# A nanobody interface on a RelE/ParE family toxin

The binder covers a largely helical surface of a type II toxin-antitoxin system RelE/ParE family toxin from Roseateles, where hydrophobic side chains lie among charged ones. All structures and binding outcomes here are computational estimates, and none has been measured.

Target: MRFALSTQAFHDLAAILDRIRAENPLAAERYGRLFRRTFGTLAAMPGIGTRADGAGTLEFTFQRNYRIVYRPAGSTIWITRVVHVARMRSHALGSG

Starting nanobody: QVQLQESGGGLVQAGGSLRLSCTVSGRPFTTHSKGWFRQAAGKGREFVAAMSGGFWFTYHTDSVKGRFTISKDSAKNTMYLQMNSLKPEDTAVYYCAHGPSPSNLSEPDGPPNWGQGTQVTVSS

Folding the sequences together gives this model.
């Protein structure tokens, strides 16, 4: 399978990476590569996501802070949204 | 100072090709989002293609996917839309868009960062 971005996913991802770039340009480049790799993994193994509400829609958590929403369609997975989720609890790391 | 200048439109027969250009001046080119809209007579503006500022990802609307390719030449501050296999329904005024925020490119009612447009007419 290949991946493609919807209009909204394009703007979601651009906004996320531009915000990171304002704080740390090297981090933005790393996240850009990690997103691309993750989309490639989802295209190769669509079933690693969890079912979301809506027919055929899947979700995958990226870096604890982002949810990738996607839908397989034919030989392509469509990335439909990339959203900032409610802060995932980092308390699993213990007191620090 | 001119900020966005489209060129490359014209009359072409169905199945033909055109390459649109948009030269950008007086603004950051590499880090801004870039895109193309089109507006056919009597219709709203349609988002055609876009590329992220400084990153790897692009977008093409379904009706042009596989036929149109967005690209850039950062040394010339120019973005391009290569249009192949043109159809009569591609007839429209094409506008380049360039803005600091990706939200400036996604909404048809959107931003003032557009050129004057270039007419593409595809005859059957």
């Amino acid at each position: 399978m290949r991946f493609a971005l919807s209009t909204q996913a394009f703007h979601d991802l651009a906004a996320i990476l531009d915000r990171i770039r304002a704080e740390n340009p090297l981090a933005a480049e790393r996240y850009g590569r990690l997103f691309r790799r993750t989309f490639g993994t989802l295209a190769a193994m669509p079933g690693i996501g969890t079912r979301a509400d809506g027919a055929g829609t899947l979700e995958f958590t990226f870096q604890r802070n982002y949810r990738i929403v996607y839908r397989p369609a034919g030989s392509t997975i469509w990335i439909t949204r990339v959203v900032h989720v409610a802060r995932m609890r980092s308390h699993a790391l213990g007191s620090g | 100072q001119v900020q966005l200048q489209e060129s490359g439109g014209g009359l072409v027969q169905a199945g033909g090709s055109l390459r649109l250009s948009c030269t950008v001046s007086g603004r950051p080119f590499t880090t801004h989002s870039k895109g193309w809209f089109r507006q056919a007579a009597g219709k709203g503006r349609e988002f055609v293609a876009a590329m992220s500022g400084g990153f790897w990802f692009t977008y093409h609307t379904d009706s042009v996917k596989g036929r149109f390719t967005i690209s850039k030449d950062s040394a010339k501050n120019t973005m391009y839309l290569q249009m192949n296999s043109l159809k009569p329904e591609d007839t429209a005024v094409y506008y380049c868009a360039h803005g600091p925020s990706p939200s400036n490119l996604s909404e048809p009612d959107g931003p003032p960062n557009w050129g004057q447009g270039t007419q593409v007419t595809v005859s059957s």

Numbering runs sequentially along each chain, without an antibody scheme. Edited residues belong to the binder, and the residues they contact belong to the target. Each variant is compared with the parent sequence, the best design so far.

## CDR2 and the surface around target Phe10

The first variant has serine in place of Thr31, glutamine in place of Phe55 and serine in place of Thr58. Thr31 hydrogen-bonds to Arg21 through the backbone, Phe55 rests against Leu17, Arg21 and Ala28, and Thr58 grazes Phe10. Affinity probably sinks far below the parent's. No reliable pose emerges, leaving the cause open.

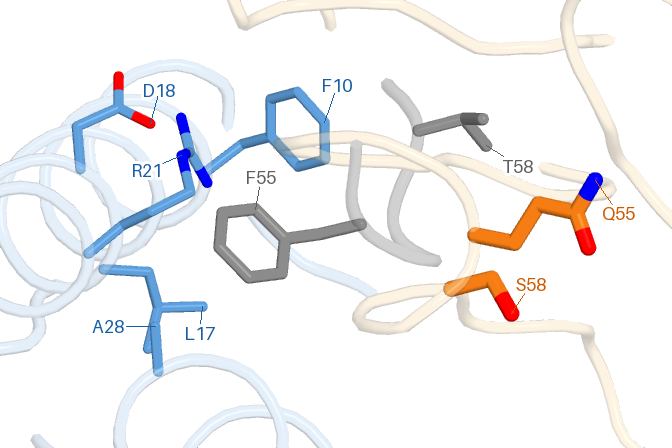
Gln55 and Ser58 near target Phe10, Leu17 and Arg21, with old side chains gray, new ones orange and target residues blue. Each close-up shows one of several predicted models, with close polar atoms joined by dashes; the text goes by what most predictions agree on, which may be fewer bonds.

Next come glutamate in place of Gly54, phenylalanine in place of Tyr59 and threonine in place of Ser103. Gly54 and Ser103 brush Arg21 and His11 respectively, while Tyr59 covers Ser6, Thr7 and Phe10 and hydrogen-bonds to Thr7. In silico, these edits should sharply lower affinity. The pose is uncertain, but losing the tyrosine hydroxyl may contribute.

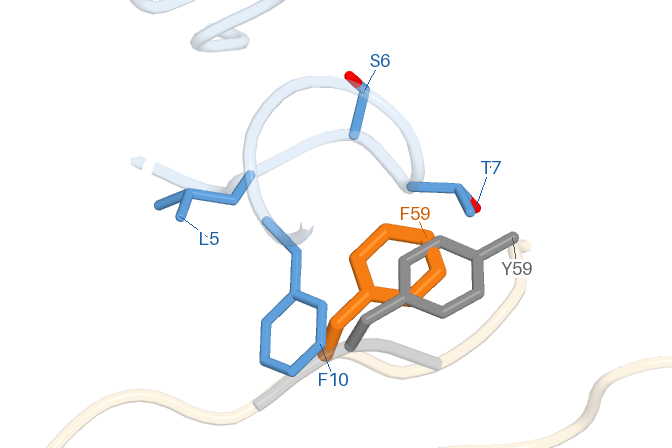
Phenylalanine in place of Tyr59, near target Ser6, Thr7 and Phe10.

Serine in place of Thr58 returns, with glutamate in place of Pro102, which lies against Ala14, and alanine in place of Ser103. The combination is predicted to be strongly affinity-reducing. No dependable pose results; a charge may sit poorly beside nonpolar Ala14.

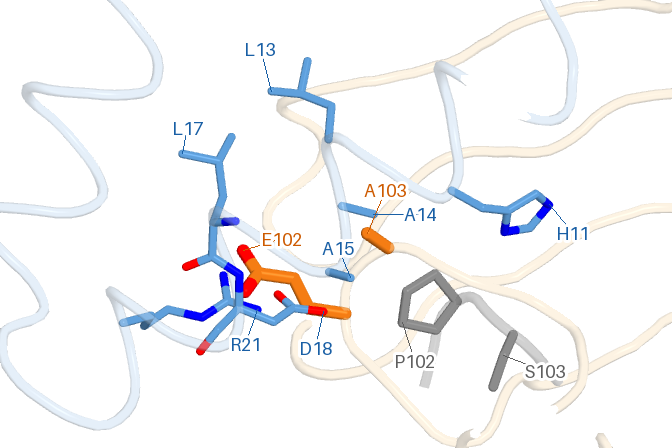
Glu102 and Ala103, laid onto the earlier pose, near target His11 and Ala14.

Tryptophan in place of Phe57 enlarges a ring that meets Leu5, Phe10, Leu13, Ala14 and Leu17. Affinity probably falls steeply. The model cannot place this variant reliably, perhaps because the indole fits the hydrophobic pocket poorly.

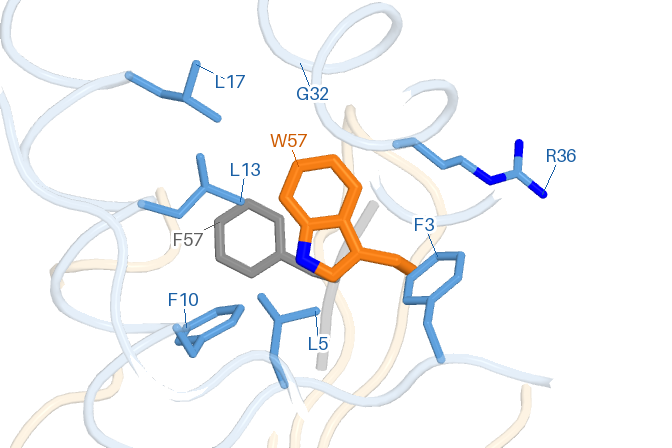
Tryptophan in place of Phe57, near target Leu5, Phe10, Leu13 and Leu17.

Valine in place of Ala50 adds bulk against Phe10. In silico, it should lower affinity. The pose is again doubtful, and there may be little room for a branched side chain.

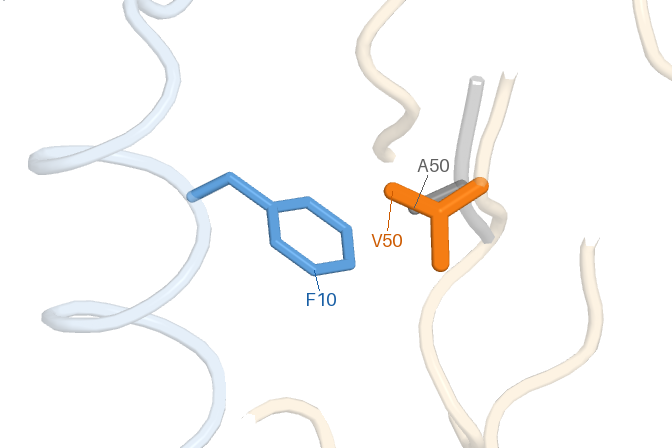
Valine in place of Ala50, beside target Phe10.

Glycine in place of Phe55 removes the ring lying on Leu17, Arg21 and Ala28. The edit is predicted to enhance affinity. Gly55 makes no lasting contact, but the pose shifts: binder Ser52 reaches Ala14, and binder Trp56 gains Leu17 and a hydrogen bond to Glu29. Trp56 gives up Phe3 and its bond to the Gly32 backbone, and binder Thr31 loses its bond to Arg21. Glycine's flexibility may let the loop settle better. The edit is carried forward.

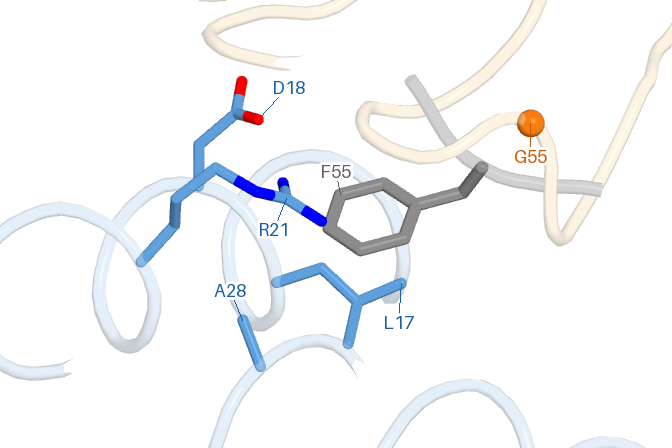
Glycine in place of Phe55, near target Leu17, Arg21 and Ala28.

Threonine in place of Ser52 adds a methyl group beside Phe10 and Ala14. Affinity probably stays level. Both contacts persist, while binder Trp56 loses packing on Leu17 and Glu29, and binder Tyr59 on Ser6. The methyl seems merely tolerated, and the parent stands.

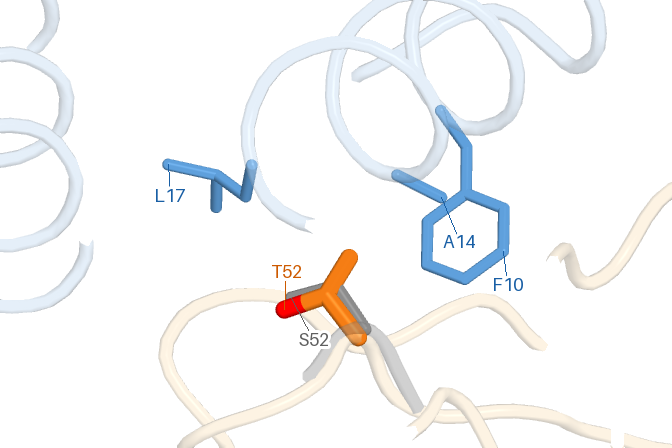
Threonine in place of Ser52, near target Phe10 and Ala14.

## The edge at target Asp18 and Arg21, and the adjoining pocket

The next variant has serine in place of Thr30, serine in place of Gly53 and glutamine in place of Ser106. Thr30 grazes Arg21, Gly53 forms a backbone hydrogen bond with it, and Ser106 has no stable partner. In silico, the edits should raise affinity. Ser30 makes a backbone bond to Arg21, Ser53 bonds to Asp18 and Arg21, and Gln106 bonds to and rests on His11. These polar pairings plausibly share the credit, and all three edits are kept.

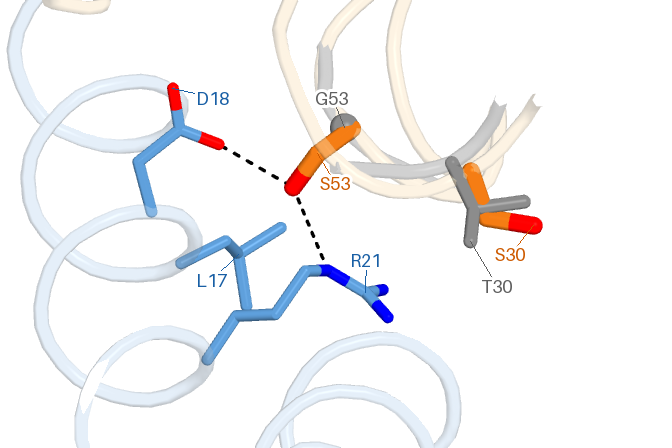
Ser30 and Ser53 near target Asp18 and Arg21.

Threonine in place of Ser52, on Phe10 and Ala14, now accompanies proline in place of Ser101, which brushes Asp18, and serine in place of Pro112, which has no regular contact. The variant is predicted to be affinity-enhancing. Thr52 keeps its partners, Pro101 lies against Ala14 and Asp18, Ser112 stays uninvolved, and binder Trp56 leaves Leu17. Proline may add packing and stiffen CDR3, though its effect is not isolated. This becomes the parent sequence.

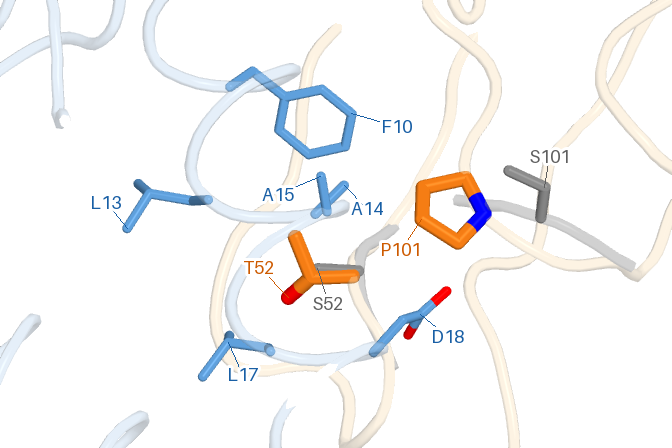
Thr52 and Pro101 near target Phe10, Ala14 and Asp18.

Phenylalanine in place of Ala50, glutamine in place of Ser53 and methionine in place of Phe57 follow. Ala50 touches Phe10, Ser53 links Asp18 and Arg21, and Phe57 now sits among Leu5, Phe10, Leu13, Leu17, Phe35, Arg36 and Phe39. Affinity probably drops far below the parent's. No trustworthy pose forms; crowding at position 50 would fit the valine result, but any of the edits could contribute.

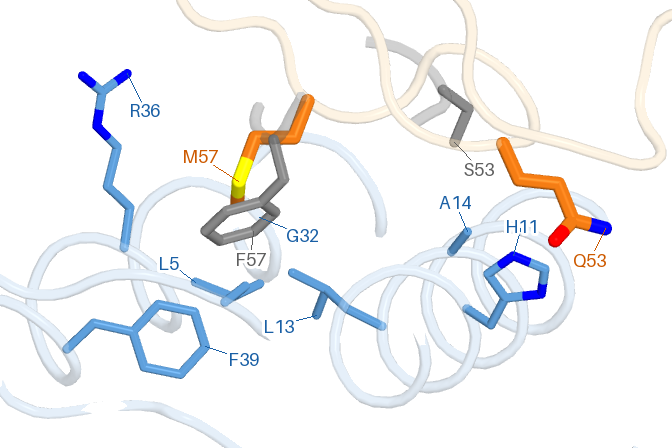
Met57 and Gln53, with target Leu5, Leu13, Arg36 and Phe39.

Another variant carries alanine in place of Gly54, leucine in place of the pocket residue Phe57 and arginine in place of Leu105. Gly54 skims Arg21 and Glu29, and Leu105 contacts Phe10. In silico, affinity should fall sharply. The pose is unresolved, but hydrophobic packing may suffer at both 57 and 105.

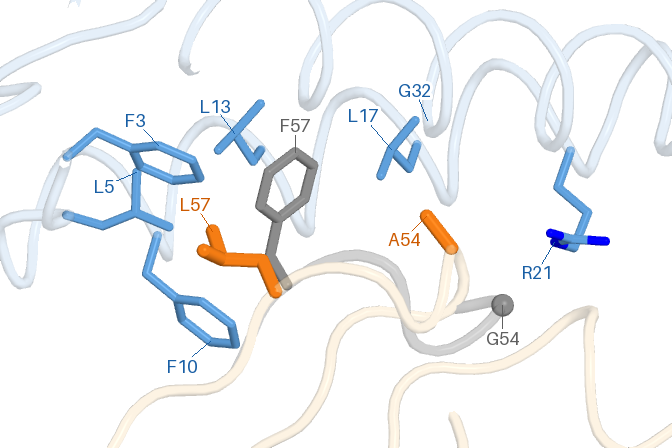
Leu57 and Ala54, laid onto the earlier pose, near target Phe10, Leu17 and Arg21.

Alanine in place of Ser30 and histidine in place of both Ser53 and Trp56 alter two polar regions. Both serines bond to Arg21, Ser53 also to Asp18, and Trp56 bonds to Glu29 while covering Gly32 and Arg33. The change is predicted to be strongly affinity-reducing. His56 preserves those contacts and adds a backbone bond to Arg36, but Ala30 only grazes Arg21, and His53 holds Arg21 without Asp18. The thinner hydrogen-bond network may be responsible.

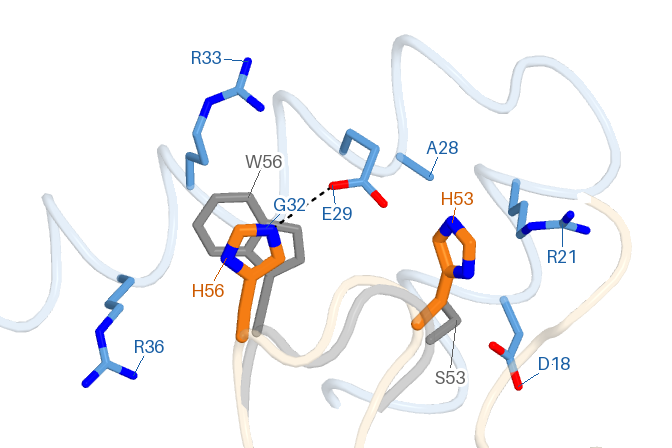
His56 and His53 near target Asp18, Arg21, Glu29 and Arg33.

Valine in place of Met51 comes with tyrosine in place of both Thr52 and Pro101. Met51 brushes Phe10, Thr52 meets Phe10 and Ala14, and Pro101 meets Ala14 and Asp18. Affinity probably sinks steeply. Val51 loses contact, Tyr52 keeps its partners, and Tyr101 trades Ala14 for Arg21. The pose shifts, parting binder Ala50 from Phe10, switching Ser53 from Asp18 to Glu29 and passing the Arg21 backbone bond from Ser30 to Thr31. The two rings may be too bulky for the earlier fit.

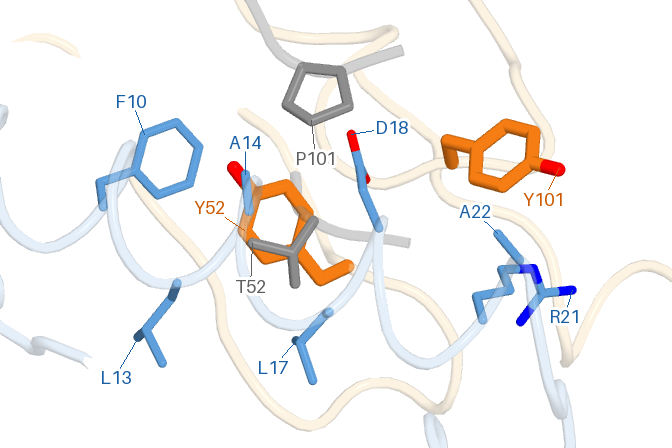
Tyr52 and Tyr101 near target Phe10, Ala14, Asp18 and Arg21.

## CDR2 and CDR3 around target Thr7 and His11

Valine in place of Phe57, in the pocket, is combined with glutamine in place of Tyr59 and threonine in place of Pro102. Tyr59 bonds to Thr7 and covers it and Phe10, while Pro102 makes a backbone bond to His11. In silico, affinity should decline. Thr102 retains that bond, Gln59 exchanges Thr7 for the Leu5 backbone, and Val57 loses Phe10, Leu17 and Phe35. Binder Thr52 gains Leu13 and Leu17, but the pocket probably remains underfilled.

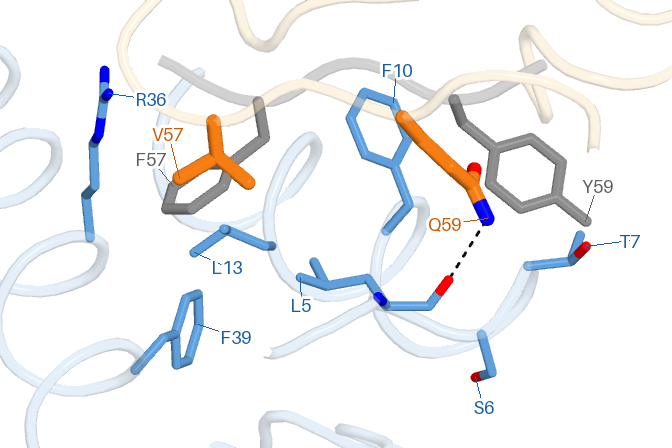
Val57 and Gln59 near target Leu5, Thr7, Phe10 and Phe39.

The following variant has phenylalanine in place of His32, glycine in place of Trp56 and phenylalanine in place of Gln106. His32 and Gln106 graze Asp18 and Thr7 respectively, and Trp56 holds Glu29, Gly32 and Arg33. It is predicted to be affinity-reducing. Phe32 has no stable contact, Gly56 only skims the surface, and Phe106 spreads over Leu5, Ser6, Thr7 and Phe10. Binder Tyr59 leaves Thr7 for Ala4 and Leu5, and Phe57 loses Leu17. The new contacts apparently cannot offset these losses.

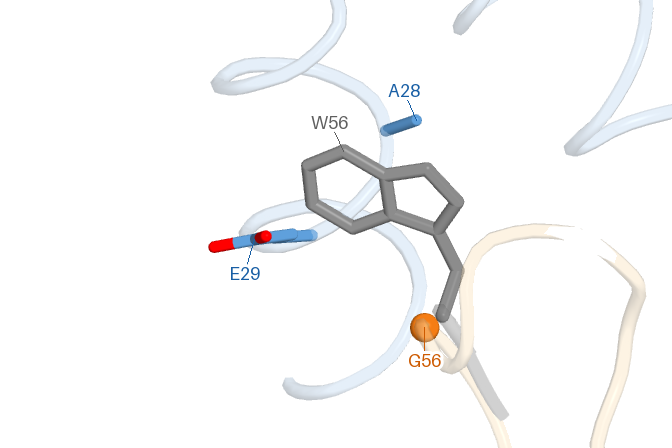
Glycine in place of Trp56 near target Ala28 and Glu29, with the old binder laid onto the new pose.

Asparagine in place of Ser30, serine in place of Thr31 and arginine in place of Ser103 come next. Ser30 and Ser103 form backbone bonds to Arg21 and His11 respectively, and Thr31 brushes Asp18 and Arg21. Affinity probably rises above the parent's. Asn30 and Ser31 behave like their predecessors, Arg103 lies against His11 instead of bonding to it, and binder Pro101 gains Phe10. Closer CDR3 packing may explain the gain, and all three edits are retained.

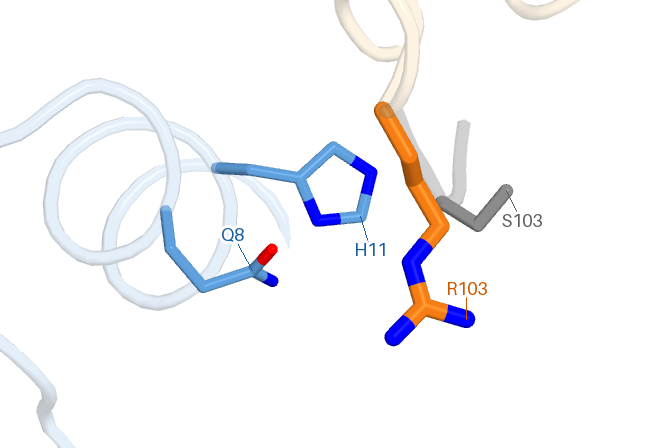
Arginine in place of Ser103 near target Gln8 and His11, with the old binder laid onto the new pose.

Isoleucine in place of Thr52 accompanies aspartate in place of both Tyr59 and Leu105. Thr52 contacts Phe10 and Ala14, Tyr59 covers Ser6, Thr7 and Phe10 and bonds to Thr7, and Leu105 rests on Thr7. In silico, affinity should drop sharply. Ile52 adds Leu13 and Leu17, but Asp59 keeps only Phe10, and Asp105 loses contact. Short, charged side chains probably cover this uncharged patch poorly.

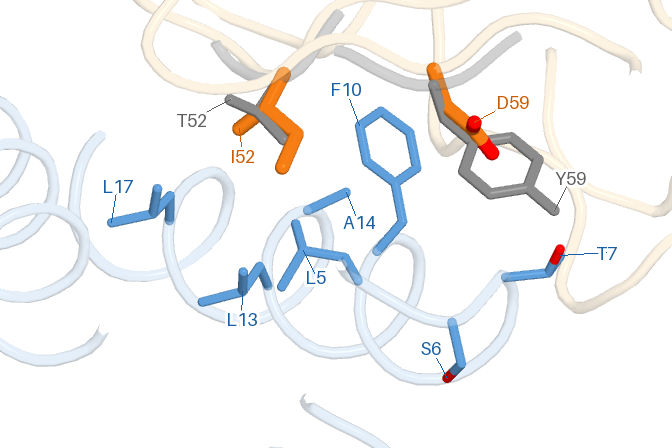
Ile52 and Asp59 near target Thr7, Phe10, Leu13 and Leu17.

## The assembled interface

The best design carries Asn30, Ser31, Thr52, Ser53, Gly55, Pro101, Arg103, Gln106 and Ser112. It is predicted to bind far better than the starting nanobody, with a confidently modelled interface.

Final nanobody: QVQLQESGGGLVQAGGSLRLSCTVSGRPFNSHSKGWFRQAAGKGREFVAAMTSGGWFTYHTDSVKGRFTISKDSAKNTMYLQMNSLKPEDTAVYYCAHGPPPRNLQEPDGPSNWGQGTQVTVSS

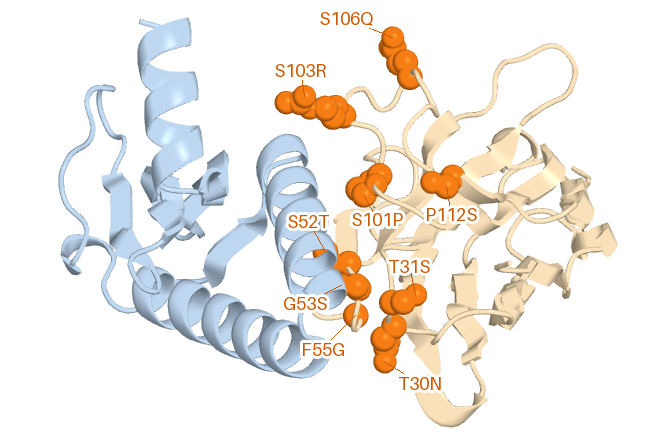
The final complex, with the target pale blue, the binder pale orange and side chains that differ from the start as orange spheres.

The predictions favor phenylalanine at binder position 57, filling the hydrophobic pocket around target Phe10, with small residues at 50 and 52 and glycine at 55. Around this core, they favor Trp56 against target Glu29 to Arg36, Tyr59 and Leu105 over target Thr7, and Pro101 and Arg103 against target His11. At the charged edge, they favor a small hydroxyl at 53 linking target Asp18 and Arg21, supported by a backbone bond from position 30.

The models argue most directly against tryptophan at 57 and valine at 50, each tested alone. More tentatively, because the edits came in groups, they disfavor nonaromatic residues at 57, replacing Trp56 or Tyr59, large side chains at 53, tyrosines at 52 and 101, and charges at 102 or 105.